The target was the Extradiol ring-cleavage dioxygenase LigAB LigA subunit domain-containing protein from Entotheonella.

Target sequence: MKETTPNALTEADILDHVISPHRPGLPPEFARNILDLRFDQTALKRMNDLAEKNRADTLSASERAEMEKYMRVGQFLNLLQAKARVSLHEPSAPL

Starting minibinder sequence: SEEKERKLRRIRRKLFFVQRALQSARQKEDDDDDDDIEELKEAASDFREIYVEFTEFAKENGDEGGEDVADLRVMMRFLFSNIIELIKAKKA

Predicted structure:
């Protein structure tokens, strides 16, 4: 995509209209809680199993779809946490 | 095209290993940070190789890559940012 053409709207662009890293930003305690979000052990064990099957080229069609779902959730988590970090580096407006 | 879709799927699947490595390193809060940092450095190295493949894919598809290229660029940017930030946090 060229920078001189209209850019496709991304999920990150939309999220800026839901979570502003400037004013008003996320409350610091909320932002820190976002940074603590993690896949639990059950999810991690499944991700490992899918990775092993992918390496061995033994994924079923449904397992390929499942792997894509983990990637989408991981992408969303990465995006949300990046926004939370920006919010923590921007001072909240005083009352 | 079918070739474009195959290359895109390959890049996404390789990124899955990087995403898994990031999330695994985040889980090991009690472990030695040096081991986590080494795992994350391996993930960053894998990411850089995938990034080369991505840039070749983007050149081959130009503006016609459109939404797929834009989506993948965003995915890769935030994935890499999180890897780097976690390494920095564990070194602190």
């Amino acid at each position: 995509m060229k920078e001189t053409t209209p850019n496709a709207l991304t999920e990150a662009d939309i999220l800026d209209h839901v979570i502003s890293p400037h004013r008003p930003g996320l409350p610091p305690e909320f932002a820190r809680n976002i940074l603590d979000l993690r896949f639990d052990q059950t999810a991690l064990k499944r991700m490992n199993d899918l990775a092993e099957k992918n390496r061995a080229d033994t994924l079923s069609a449904s397992e390929r779809a499942e792997m894509e779902k983990y990637m989408r959730v991981g992408q969303f988590l990465n995006l949300l946490q990046a926004k939370a970090r920006v919010s923590l580096h921007e001072p909240s407006a005083p009352l | 095209s079918e070739e474009k879709e195959r290359k895109l799927r390959r890049i996404r699947r390789k990124l899955f290993f990087v995403q898994r490595a990031l999330q695994s390193a985040r889980q090991k809060e009690d472990d030695d940070d040096d081991d986590d940092i080494e795992e994350l450095k391996e993930a960053a190295s894998d990411f850089r190789e995938i990034y080369v493949e991505f840039t070749e894919f983007a050149k081959e598809n130009g503006d016609e890559g459109g939404e797929d290229v834009a989506d993948l660029r965003v995915m890769m940017r935030f994935l890499f940012s999180n890897i780097i930030e976690l390494i920095k946090a564990k070194k602190a």

All structures and outcomes here were predicted by a model, and none has been tested experimentally.

## Step 1: R26Y+N82L

R26, in the binder's first helix, hydrogen bonded to the backbones of target L35 and R38. N82, in its third helix, bonded to target N78 and R85. Together, R26Y+N82L was predicted to weaken binding sharply, and the model could no longer place the binder reliably. Lost hydrogen bonds at either site may have been responsible. The starting design remained the parent sequence, the best so far and the basis for the next mutations.

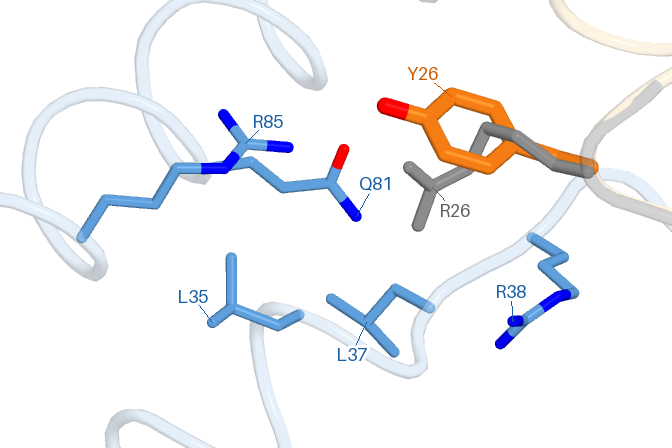
R26Y laid onto the parent's pose near target L35, R38 and R85, with the old side chain gray, the new one orange and target residues blue. Here and below, any dashes link polar atoms that lie close in one sampled model; the discussion ignores those that don't recur across predictions.

## Step 2: F16I+M75Y

Binder F16 nestled among target M47, L50, A51, M67 and M71, while binder M75 leaned on target M71 and Q75. Predicted binding weakened with F16I+M75Y, and no dependable complex emerged. Isoleucine may have filled that hydrophobic patch less well than a flat ring, though the bulky tyrosine could also have interfered.

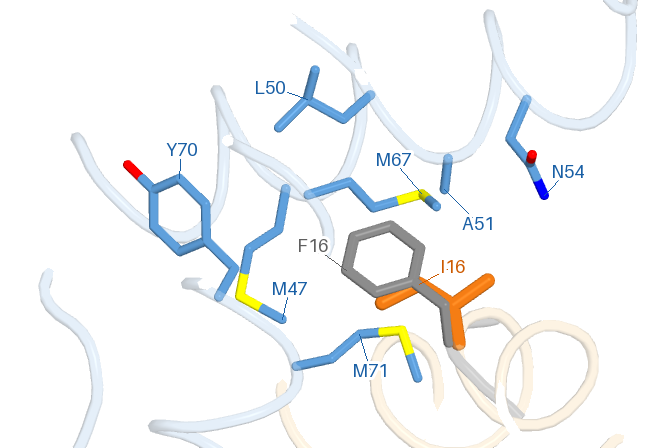
F16I among target M47, L50, A51, M67 and M71.

## Step 3: N82W+E85Y

N82W+E85Y put aromatic rings at two binder positions that had touched target R85, with N82 also bonding to the backbone of target N78. The pair was predicted to weaken binding greatly. The binder's placement became uncertain, perhaps because large rings could not reproduce the close polar fit of shorter side chains.

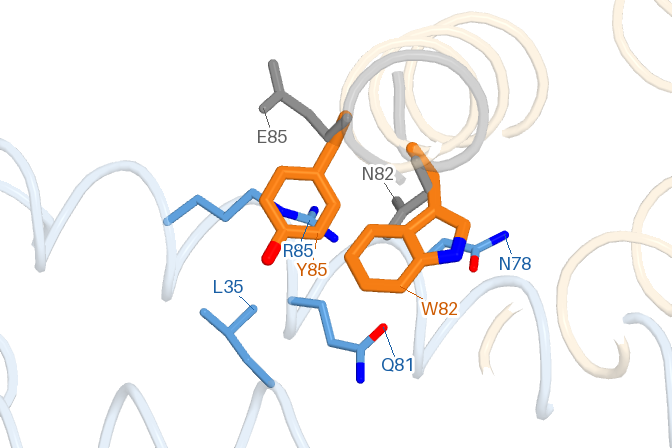
N82W+E85Y overlaid on the parent's pose beside target N78, Q81 and R85.

## Step 4: Q23R+E29R

Binder Q23 rested against target F39, and E29, in a binder loop, formed a salt bridge with target R38. Turning both into arginine weakened modelled binding and left the docking unresolved. The charge reversal at position 29 could have replaced attraction to R38 with repulsion.

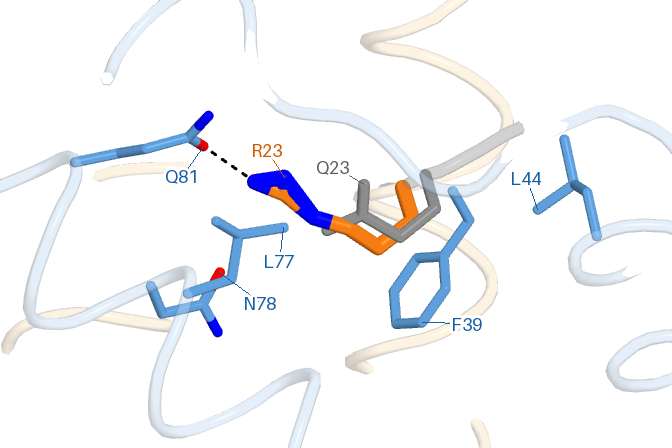
Q23R near target F39, L44, L77 and N78.

## Step 5: Q23M+R26M+D63T

Methionines replaced binder Q23, which touched target F39, and R26, which bonded to the target backbone. D63T altered a loop residue with no consistent partner. The prediction was for much weaker binding, without a trustworthy arrangement of the chains. Methionine cannot supply arginine's side-chain hydrogen bonds, which may explain part of the loss.

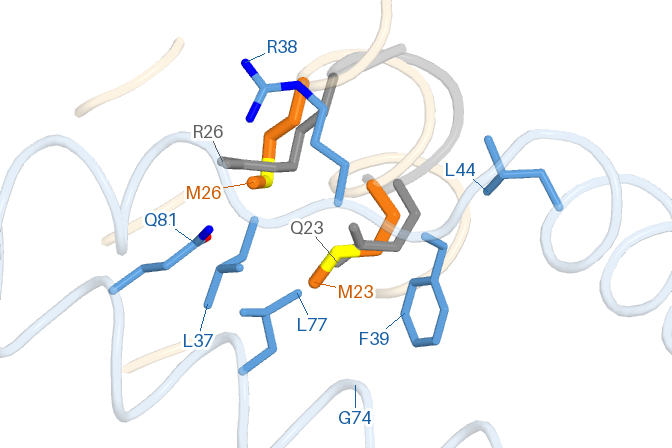
R26M and Q23M beside target L37, R38, F39 and Q81.

## Step 6: L22F+R73T

Binder L22 only grazed target N78, and binder R73 made no lasting contact with the target. L22F+R73T was predicted to weaken binding, and the model was unsure where the binder belonged. The parent's sparse contacts at these positions did not explain the result.

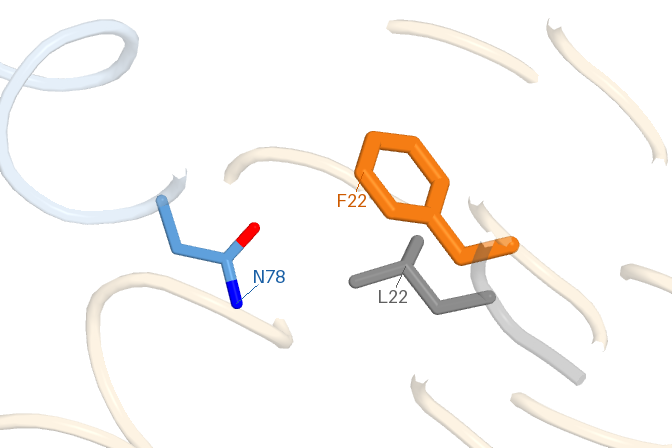
L22F next to target N78.

## Step 7: R13K+D63G

Binder R13 lay against target N54, M67 and the similarly charged R64, whereas binder D63 had no regular partner. R13K+D63G left predicted binding essentially unchanged, so the parent sequence stayed. Lysine kept only the N54 contact and glycine added none. Perhaps relief from repulsion by R64 offset the lost packing.

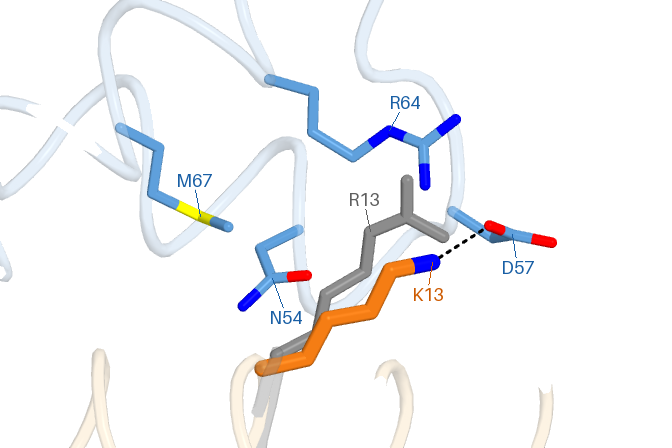
R13K with target N54, D57, R64 and M67.

## Step 8: R26H+N82L

This step paired N82L with R26H, again replacing the binder residues that bonded to target N78 and R85 and to the backbones of target L35 and R38. Computed binding weakened severely, with no clear bound geometry. Because step 1 also contained N82L, that mutation was a plausible common cause, although neither step separated it from position 26.

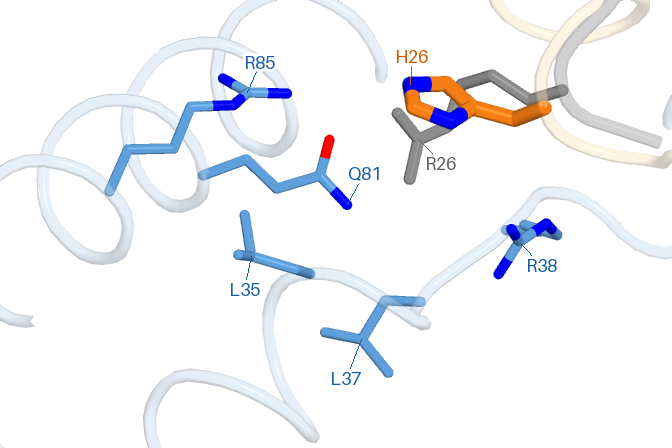
R26H superimposed on the parent's pose near target L35, L37 and R38.

## Step 9: R9Y+I84M

Neither R9 in the binder's first helix nor I84 in its third had a persistent target contact. R9Y+I84M was predicted to strengthen binding greatly, and it became the parent sequence.

Y9 lay against target R64 and hydrogen bonded to it, while M84 still had no partner. Binder R13 gained hydrogen bonds to target N54 and a salt bridge with target D57, though binder Q19 lost its bond to target G74 and binder Q27 left target Q41. Exchanging a positive charge near R64 for a polar aromatic ring probably helped, but a contribution from I84M could not be excluded.

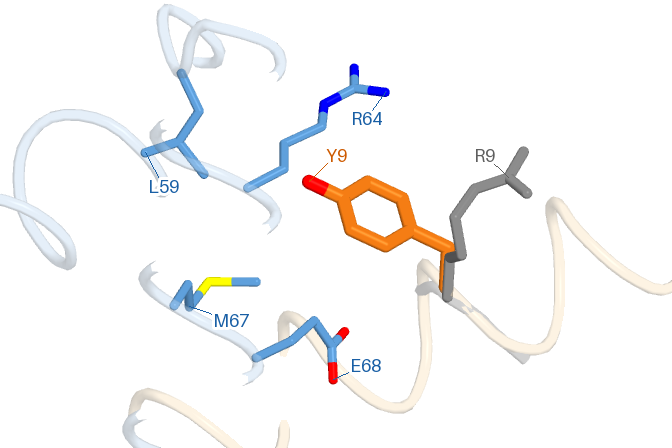
R9Y beside target L59, R64, M67 and E68.

## Step 10: S24N+A70R

In the new parent, binder S24 brushed target L44, and binder A70 skimmed target A8 and T10. The model expected S24N+A70R to weaken binding. Both larger residues made only glancing contacts, while binder V74 lost its contact with target T10 and binder Q23 its hydrogen bond to target N78. The added bulk may have nudged these neighbours away.

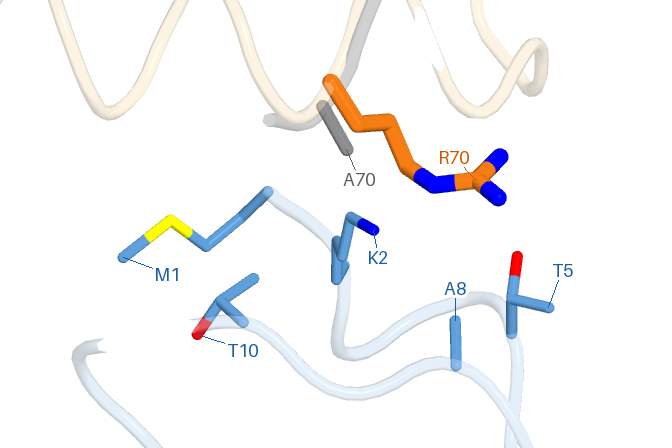
A70R near target T5, A8 and T10.

## Step 11: Q23L+Q27L+D71N

Binder Q23 touched target F39 and bonded to N78, binder Q27 met target L44, and binder D71 lightly contacted target T10, E11 and Q75. With Q23L+Q27L+D71N, predicted binding weakened substantially and no reliable placement remained. Leucine may have been a poor substitute for the polar Q23, but the three effects could not be separated.

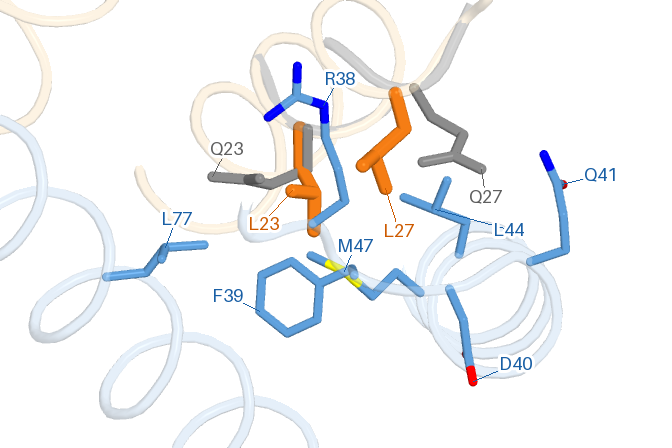
Q23L+Q27L laid onto the parent's pose near target F39, Q41 and L44.

## Step 12: R20K+S24T

Binder R20 ran along target M47 and hydrogen bonded to N48, while binder S24 sat just within reach of target L44. R20K+S24T made little difference to predicted binding and was not kept. Lysine preserved arginine's contacts and also reached target A51, and threonine still brushed L44. Similar chemistry apparently did a similar job.

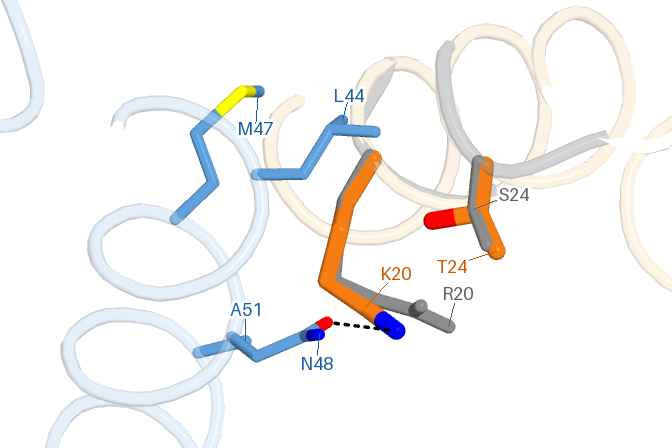
R20K+S24T facing target L44, M47, N48 and A51.

## Step 13: Q19N+R26L+G65T

Binder Q19 touched target M71 and G74 and bonded to N78. Binder R26 engaged target R38, and the binder's loop residue G65 shared a backbone hydrogen bond with target A8. Q19N+R26L+G65T was predicted to weaken binding markedly, leaving the complex poorly defined. Shorter reach at 19, lost polarity at 26 or a less flexible loop could each have contributed.

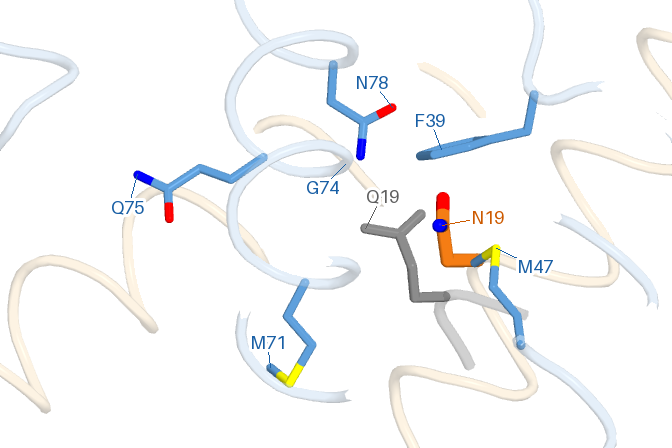
Q19N near target M71, G74, Q75 and N78.

## Step 14: R12E+F17S+R26Y

Binder R12 formed a salt bridge with target E68, binder F17 covered target A51, N54 and R55, and binder R26 lay against target R38. Modelled binding weakened with R12E+F17S+R26Y.

E12 now faced a like charge at E68, and S17 scarcely reached the target, both plausible costs. Y26 kept a backbone hydrogen bond to R38, touched target Q81 and bonded to target R85, so tyrosine could be accommodated there, at least in this background.

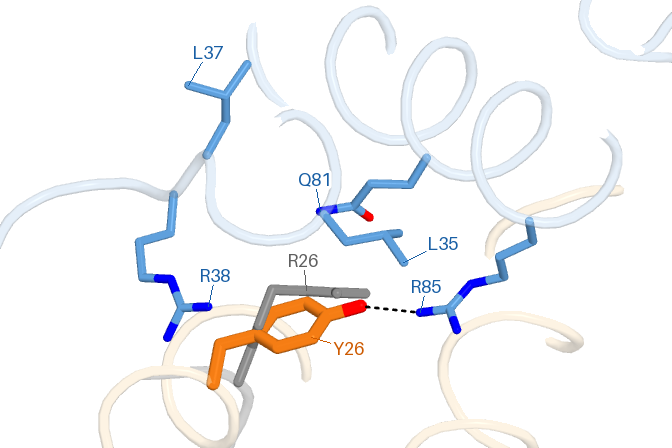
R26Y beside target R38, Q81 and R85.

## Step 15: Y9V+R20S

Y9V+R20S shortened two binder side chains: Y9, which bonded to target R64, and R20, which contacted target M47 and N48. Binding was predicted to weaken by a wide margin. V9 no longer engaged the target, and S20 only grazed M47, N48 and A51. This fitted a useful role for Y9, though thinner packing at position 20 could also have mattered.

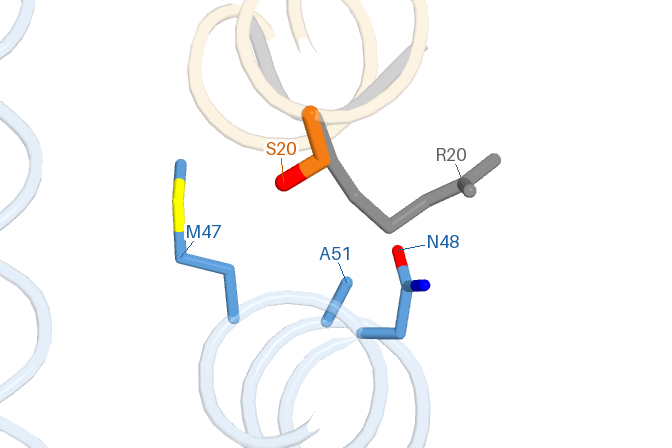
R20S opposite target M47, N48 and A51.

## Step 16: F16V+M75R

Binder F16 still occupied the patch around target M47, M67 and M71, and binder M75 still met target M71 and Q75. F16V+M75R weakened computed binding drastically, and the model found no convincing way to dock the binder. Valine may have underfilled the patch, while arginine may have brought an unwelcome charge to its edge.

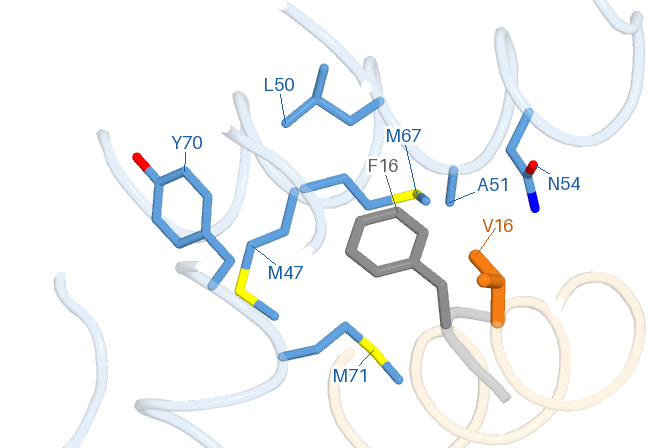
F16V among target M47, L50, M67 and M71.

## Step 17: F17N+R20V+Q27V

Along the binder's first helix, F17 contacted target A51, N54 and R55, R20 contacted target M47 and N48, and Q27 contacted target L44. F17N+R20V+Q27V was predicted to strengthen binding, and all three mutations entered the parent sequence.

N17 stayed against A51 and hydrogen bonded to N54. V20 fitted against M47, N48 and A51, and V27 against L44. Binder S24 gained a hydrogen bond to target N48, while binder Q19 and Q23 lost theirs to target N78. Compact nonpolar groups beside a well-placed amide seemed to suit this target helix, though no single mutation could be credited.

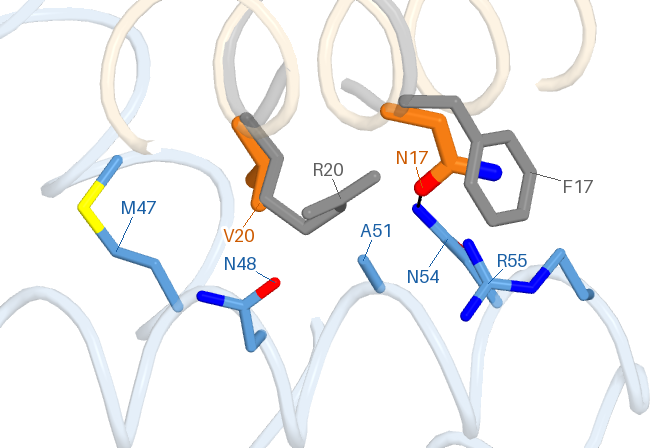
R20V and F17N along target M47, N48, A51, N54 and R55.

## Step 18: F16W+E85N

F16W enlarged the binder's ring in the target's methionine-rich patch, and E85N removed a negative charge that lay against target R85. The pair weakened predicted binding. W16 reached target N54 and Y70 but lost L50, and N85 still touched R85. Binder R13 and N17 lost contact with target M67 and A51 respectively, suggesting that tryptophan displaced its neighbours, although the missing charge may also have counted.

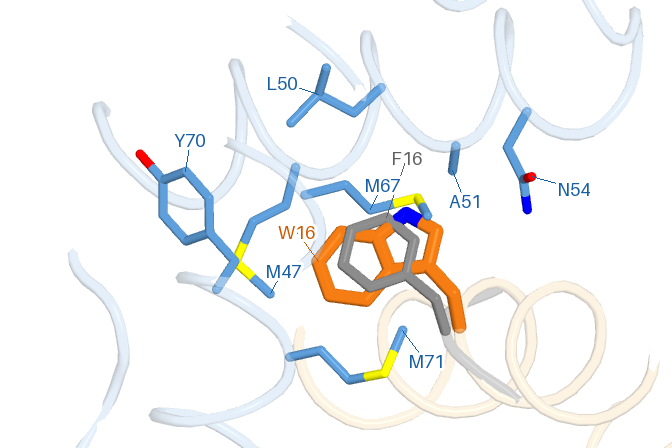
F16W among target M47, L50, N54, M67, Y70 and M71.

## Step 19: R13Q+M75A

Binder R13 hydrogen bonded to target N54, paired with D57 and touched M67, while binder M75 rested on target M71 and Q75. Predicted binding held roughly steady with R13Q+M75A, and the parent sequence was retained. Q13 kept hydrogen bonds to N54 without the salt bridge, and A75 touched only Q75. New contacts elsewhere, including binder L15 against target M71, may have compensated.

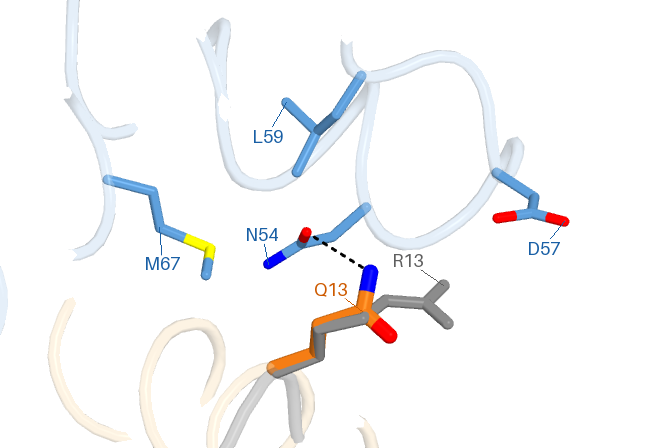
R13Q with target N54, D57, L59 and M67.

## The resulting design

The best design came from step 17 and carried R9Y+F17N+R20V+Q27V+I84M. It was predicted to bind far more strongly than the starting design, with a confidently modelled interface.

Final sequence: SEEKERKLYRIRRKLFNVQVALQSARVKEDDDDDDDIEELKEAASDFREIYVEFTEFAKENGDEGGEDVADLRVMMRFLFSNIMELIKAKKA

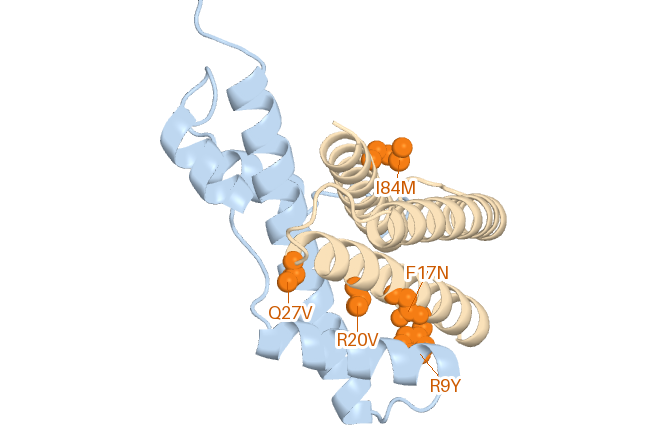
The whole final complex, with the target pale blue, the binder pale orange and side chains that differ from the start as orange spheres.

## What the predictions favored

The binder's first helix carried most of the modelled interface. The predictions favored phenylalanine at position 16, in the hydrophobic patch around target M47, M67 and M71. Nearby, they favored tyrosine at 9 against target R64, a positive charge at 12 opposite target E68, and hydrogen-bonding residues at 13 and 17 facing target N54. Valines at 20 and 27 suited the surface from target L44 to A51, with arginine or lysine also workable at 20. Binder Q19 and Q23 met target G74 and F39, and binder R26 bonded to the backbones of target L35 and L37.

On the third helix, the favored design kept the small amide of N82 bonded to target N78 and R85, with binder E85 alongside. Binder V74 and F78 supplied nonpolar contacts but were never varied. Position 75 tolerated alanine, and position 13 lysine or glutamine.

The predictions went against designs that resized F16, reversed the charge at 12 or 29, put serine at 17 or 20, placed tyrosine or arginine at 75, or replaced Q23, R26 or N82. Every step combined mutations, so these preferences remained inferences, but together they favored a snug hydrophobic centre surrounded by well-matched hydrogen bonds and charges.